The starting design was a 65-residue minibinder that laid two helices against its target, an SGNH/GDSL hydrolase family protein from Colwelliaceae.

The target sequence was: MIGSSIFEFWQQPNWAPLNVCNHAVRGTQSQYWCDRDLSTLPKAKSYLLYCGSNDLIYGVAPKKTVENIKTVLTTLMRLQPTANIGYFSIMACPQKETAGQLEIIDDINQQIKTFIDRDKRLIRKTATSKTTDNQKQIVNLHYFNFNHYIANDEQWFVDDGLHLTEEAYQMLDEQLNAVLSRWATLC

The binder began as: MTANERKYRRAIRYIELLIDLIEEAGRKIASGDATDEDRAAYEEMKRRLAELIPKAIEHFLASLQ

Here is the predicted structure of the unmutated complex.
């Protein structure tokens, strides 16, 4: 796992049989992960990214946030051509609702989803070419809609309206266990 | 606590965070280390602050009823 505080505070995900390494860093913007040398990450079968929420408070333009997230995903695909790579959408939350930013979040998320869906089709088309034996890339780029698994409801967030309660993480583990376990083993 | 009190407290917390970030960006600009992107982000944060203050006051006044 890489990204910002939502992932950093997810310290013991119950995604058995997966062995999860958490490299998330709180307070990070999408630019941090663009600037980091991602080749220093431990080799893994699957990578999960969550970032972009902090960009909104830091005054980063939504277009720049989208460009940065695409760059991180593309870099991971290049460095780890046989890995599964997942992106979790920017979470709708009470903090962002109070700030009037839910529409901006939806727009960013839709652009990343469109990128992932198009890129997945391009990779599949290339994989059916004659070069599959020695240069086979089994890239499973996937979009996870966080807002499918957790509602924008006060009960799931601490008093800042952004960070999740322990109960929210337990509920996410229950919702995501089978999905992530199956997805992470596709390689 | 009422819905308007929650919205008010959350808006104040967001404003406090924006003020801290604006001050940090302002110091970077003053030191001459800021990029054009840093200056654009600084102006955007100030604009967001100016929009959020009236909303916080609105929630506070509504919470008094």

All structures and binding effects described here were computed, not measured.

On the binder's first helix, Arg6, Arg10 and Arg13 faced an acidic stretch of the target that included Glu154 and Asp160, while Tyr14, Leu17 and Leu21 gathered around target Ile57. The second helix ran past target Tyr58, Gly59 and Gln101, and its Glu37 formed a salt bridge with target Lys64.

Round one made the substitution L17R, replacing a leucine that rested on target Ile57. It was predicted to be helpful and became the running best. Arg17 still lay against Ile57, while binder Arg13 gained a hydrogen bond to the backbone of target Asp159 and binder Leu52 settled onto target Ala99. Arginine's long stem probably preserved the packing while adding a charge suited to the acidic surface nearby.

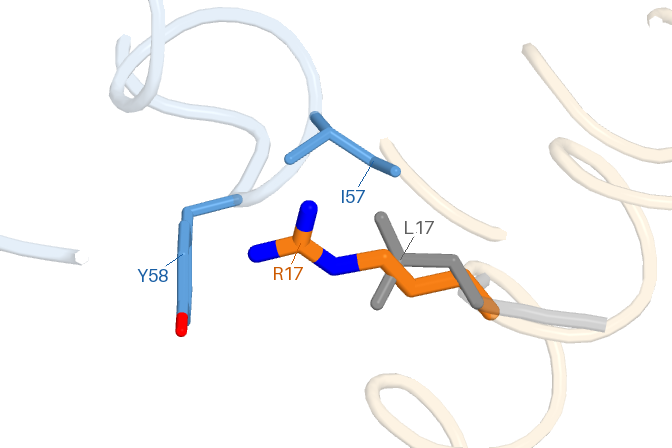
L17R is shown beside target Ile57 and Tyr58, with the old side chain gray, the new one orange and target residues blue. These views use one predicted model apiece and draw its polar contacts as dashes; only those that persist from model to model count as bonds in the text.

Round two tried A11Q/R17Y on the first helix, where Ala11 grazed target Thr98 and Arg17 covered target Ile57. The pair was predicted to be very harmful and was dropped. The binder could no longer be placed reliably, leaving no contacts to explain the loss.

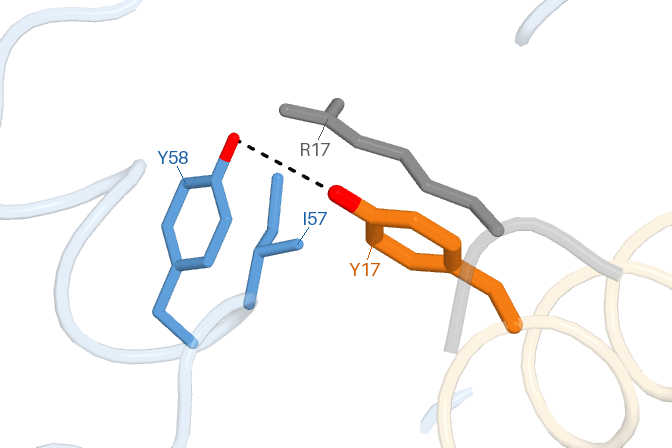
R17Y is shown beside target Ile57 and Tyr58.

Round three moved to the second helix with M45A/R48Q. Met45 had leaned on target Tyr58, and Arg48 had skimmed target Ala99, Gly100 and Gln101. This too was predicted to be very harmful, and no dependable complex emerged. Losing methionine's hydrophobic reach or arginine's charge could have mattered, and both residues stayed.

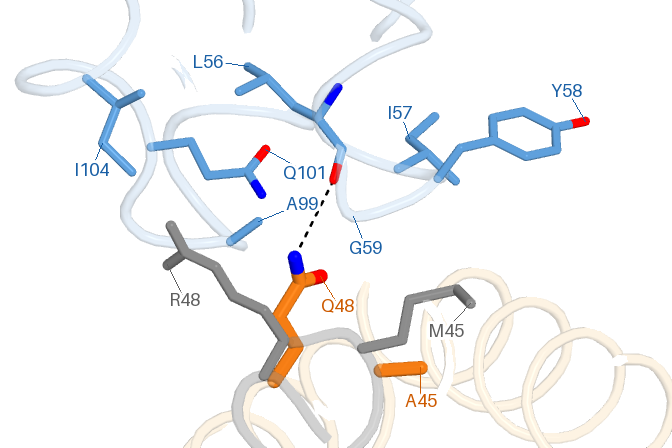
M45A/R48Q is shown with target residues including Tyr58, Ala99 and Gln101.

In round four came Y14F/E37D. Binder Tyr14 sat among target Ile57, Gln95 and Ala99 and hydrogen-bonded to target Gln101, while binder Glu37 paired with target Lys64. The change, predicted to be severely harmful, was discarded. The binder's placement became uncertain. Phenylalanine lacks tyrosine's hydroxyl and aspartate is shorter than glutamate, so either polar link may have failed.

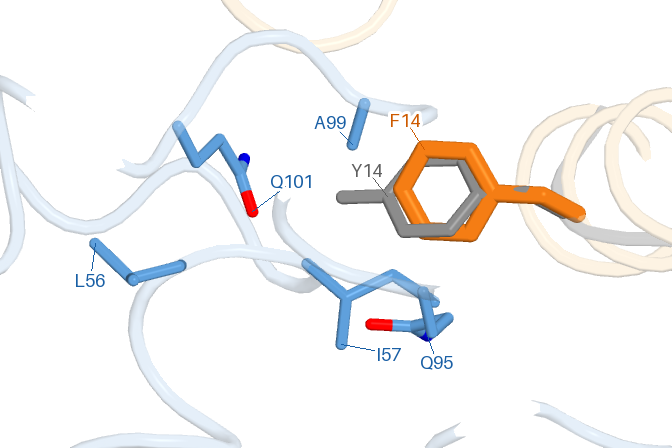
Y14F is shown among target Leu56, Ile57, Gln95, Ala99 and Gln101.

Round five introduced R13L/L18Q on the first helix. Arg13 lay along target Asp159 and Asp160, bonding to the former's backbone, and Leu18 only brushed target Ile57. Together they were predicted to be helpful, and both joined Arg17 in the running best. Leu13 kept the Asp160 contact and Gln18 hydrogen-bonded to the Ile57 backbone, though binder Leu52 eased off target Ala99. The new bond may have offset those losses, but neither substitution was tested alone.

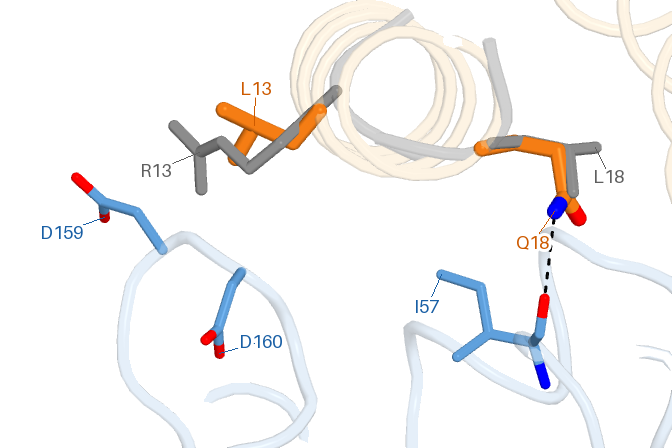
R13L/L18Q is shown with target Ile57, Asp159 and Asp160.

Round six, R6N/L13K, replaced the arginine salt-bridged to target Glu154 and the leucine resting on target Asp160. It was predicted to be harmful and was not kept. Asn6 found no lasting partner, and Lys13 scarcely reached target Asp159. Binder Arg10 gained contact with target Gln95, and binder Arg48 traded target Gln101 for a bond to the backbone of target Leu56. The missing salt bridge was a plausible cost.

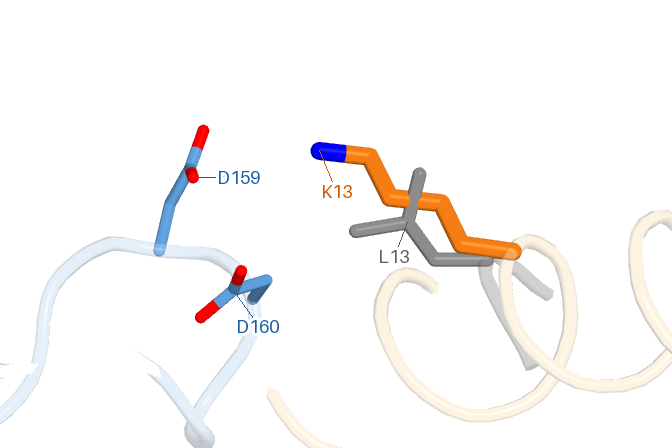
L13K is shown near target Asp159 and Asp160.

Round seven tried R6W/L52F, changing that same partner of target Glu154 and a second-helix leucine lightly touching target Thr98 and Ala99. The prediction was that this was very harmful, so the running best stood. With no trustworthy placement to inspect, lost charge and added bulk remained only possible reasons.

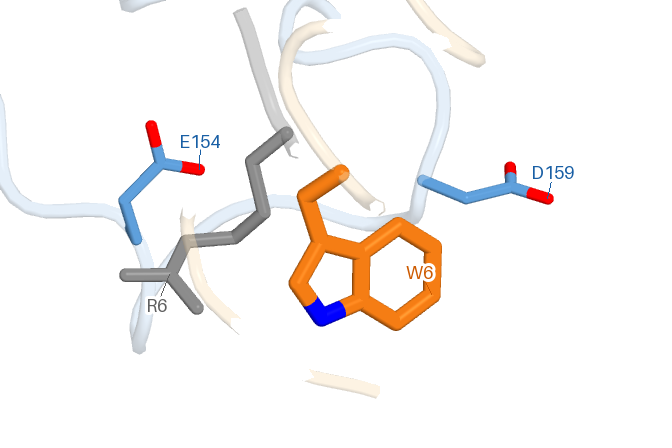
R6W is shown near target Glu154 and Asp159.

Round eight combined L21G/H59W. Binder Leu21 was packed against target Ile57 and Tyr58, whereas binder His59, late in the second helix, had no stable contact. The combination was predicted to be helpful and was carried forward. Gly21 hardly met Tyr58, but Trp59 lay on target Thr98. Binder Tyr14 gained a hydrogen bond to the backbone of target Leu56, and binder Arg17 gained one to target Asn54, while binder Gln18 lost its backbone bond. Removing leucine may have let the helix settle differently, or the broad tryptophan ring may have supplied the benefit.

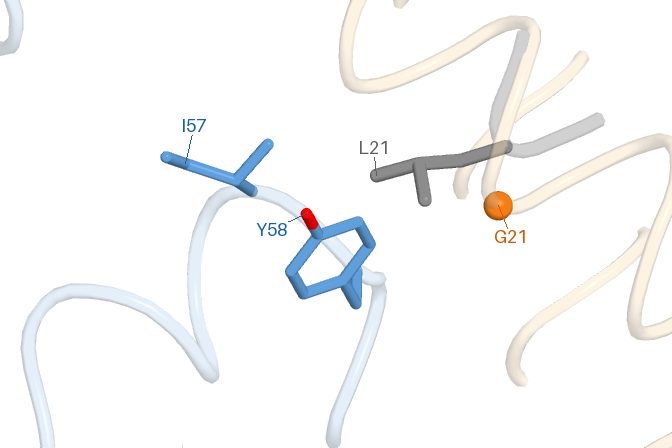
L21G is shown beside target Ile57 and Tyr58.

Round nine made R17S/W59T. By then binder Arg17 hydrogen-bonded to target Asn54 and Tyr58 as well as covering Ile57, and binder Trp59 met target Thr98. These substitutions were predicted to be strongly harmful and were set aside. Ser17 only grazed Ile57 and Tyr58, and Thr59 had no steady partner. Binder Arg10, Tyr14 and Arg48 also lost contacts. Binder Arg9 formed a salt bridge with target Asp159 and binder Gln18 regained its bond, but these apparently could not make up for the shorter side chains.

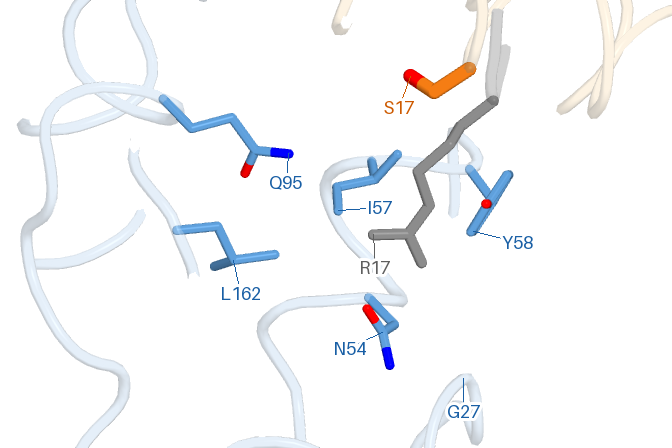
R17S is shown with target residues including Asn54, Ile57 and Tyr58.

Round ten, Y14N/R17E, changed two binder residues that shared target Ile57. Tyr14 also bonded to target Leu56 and Gln101, and Arg17 to target Asn54 and Tyr58. Predicted to be very harmful, the pair went no further. Asn14 merely brushed target Gln95 and Thr98, and Glu17 kept the Ile57 packing without the hydrogen bonds. Binder Gln18 recovered its bond, but binder Arg10 lost one to Thr98. The loss of the ring and its surrounding polar network probably hurt, as might a negative charge near the acidic loop.

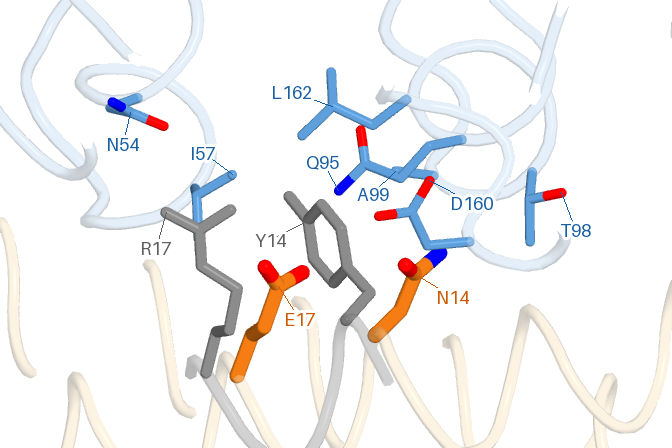
Y14N/R17E is shown with target residues including Asn54, Ile57, Gln95 and Thr98.

Round eleven made Y14L/R17Q, replacing the same hydrogen-bonding residues over target Ile57. This version was predicted to be harmful, though less so, and was also dropped. Leu14 packed only against target Ala99, Gln17 held Ile57 without arginine's bonds, and binder Arg10 and Gln18 shifted as before. Partial packing seemed a poor replacement for side chains that both packed and bonded.

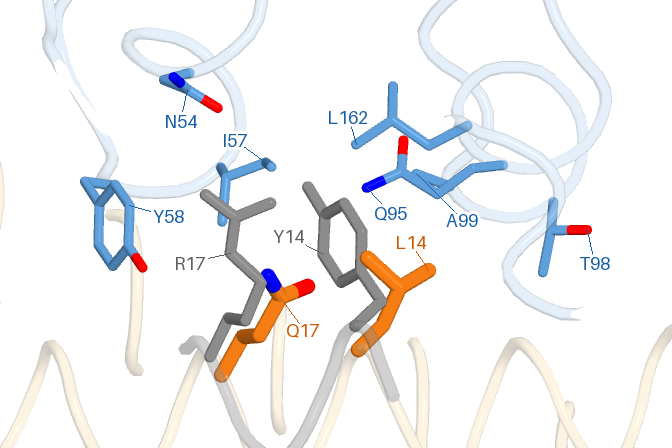
Y14L/R17Q is shown with target residues including Asn54, Ile57, Tyr58 and Ala99.

Round twelve brought L49K/E58A to the binder's second helix, where neither Leu49 nor Glu58 had a persistent target contact. The substitutions were predicted to be helpful and entered the running best. Neither new residue engaged the target, so contacts did not explain the gain. A more positive overall charge was one possibility.

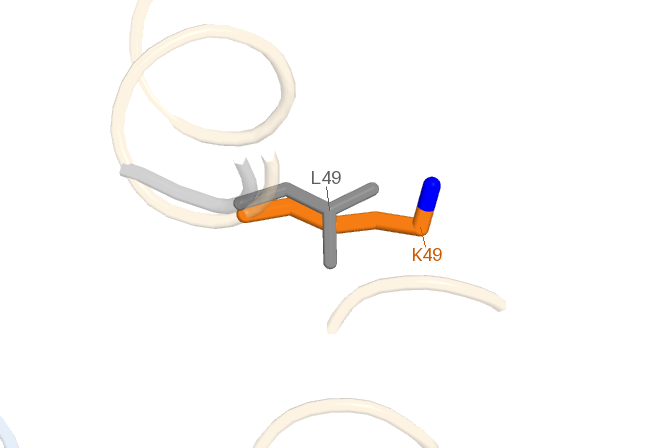
L49K is shown with no target residue close enough to be drawn.

Round thirteen tested R17L/W59Y, exchanging the arginine bonded to target Asn54 and Tyr58 and the tryptophan on target Thr98. The exchange was predicted to be harmful, leaving the running best unchanged. Leu17 retained only the packing on target Ile57, Tyr59 made faint contact with Thr98, and binder Arg10 lost its bond to that threonine. Both the missing bonds and the smaller ring may have contributed.

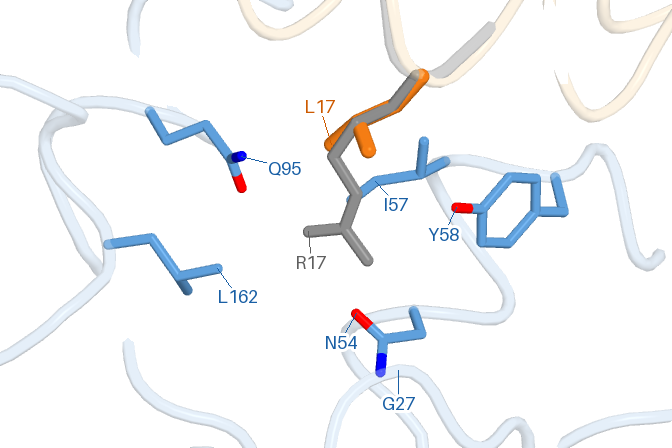
R17L is shown with target residues including Asn54, Ile57 and Tyr58.

Round fourteen made G21S/E44D, where binder Gly21 just reached target Tyr58 and binder Glu44 rested on target Gly59. It was predicted to be highly harmful and was rejected. No reliable arrangement remained to show why. Simple crowding by serine was a doubtful explanation, since leucine had once fitted there, and the shorter aspartate could also have been responsible.

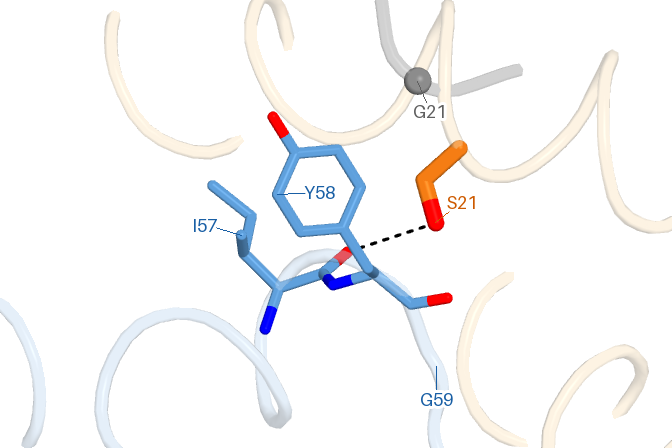
G21S is shown beside target Ile57, Tyr58 and Gly59.

Round fifteen paired R17L/R48E, replacing the arginine at target Asn54, Ile57 and Tyr58 and the one lying against target Gln101. The result was predicted to be harmful, and neither substitution was kept. Leu17 again packed without bonding, Glu48 only skimmed target Leu56, Ile57 and Gln101, and binder Arg10 lost its bond to target Thr98. This agreed with the first round's preference for arginine over leucine, though the charge reversal may have added to the cost.

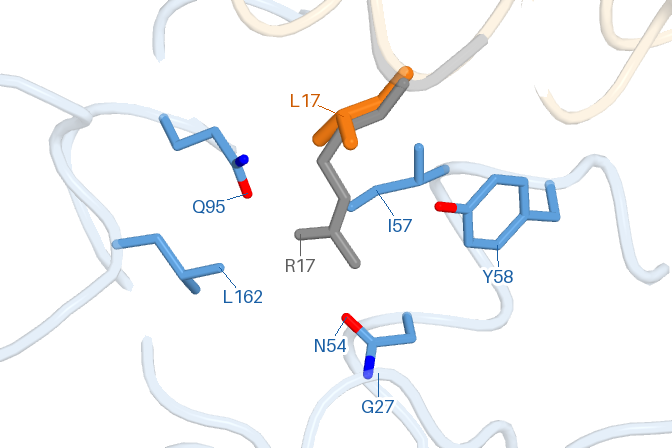
R17L is shown amid target residues including Asn54, Ile57, Tyr58 and Gln95.

The best design overall came from round twelve. It carried L17R, R13L/L18Q, L21G/H59W and L49K/E58A, had a confidently modelled interface, and was predicted to bind far better than the start.

Its sequence was: MTANERKYRRAILYIERQIDGIEEAGRKIASGDATDEDRAAYEEMKRRKAELIPKAIAWFLASLQ

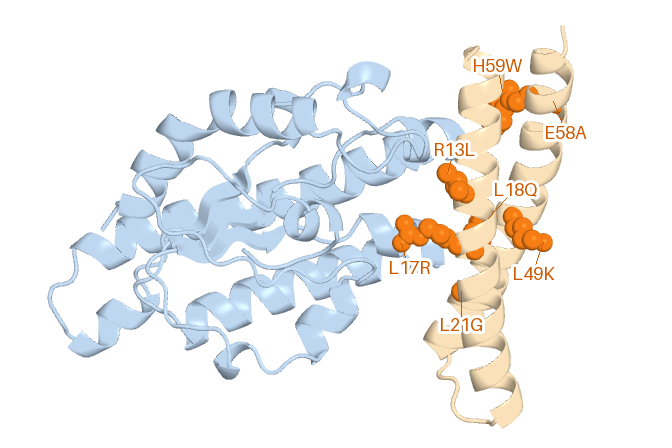
The whole final complex is shown with the target pale blue, the binder pale orange and side chains that differ from the start as orange spheres.

What the predictions favored against this target was packing around its Ile57, ringed by hydrogen bonds. Binder position 14 suited tyrosine, whose ring packed while it bonded to target Leu56 and Gln101. Position 17 suited arginine, long enough to cover Ile57 and reach target Asn54 and Tyr58, and this was the only substitution tested alone. Around that core, the favored design paired binder Arg6 and Arg10 with target Glu154, and binder Glu37 with target Lys64. Its long Glu44, Met45 and Arg48 side chains lay on target Gly59, Tyr58 and Gln101 respectively, and its Trp59 put a large ring on target Thr98, a gain that came together with glycine at position 21.

The predictions disfavored designs that replaced binder Tyr14 or Arg17, removed the positive charge at 6 or 48, or shortened the side chains at 37, 44, 45 or 59. Each of those warnings came from paired substitutions, so they applied most firmly to the combinations tried.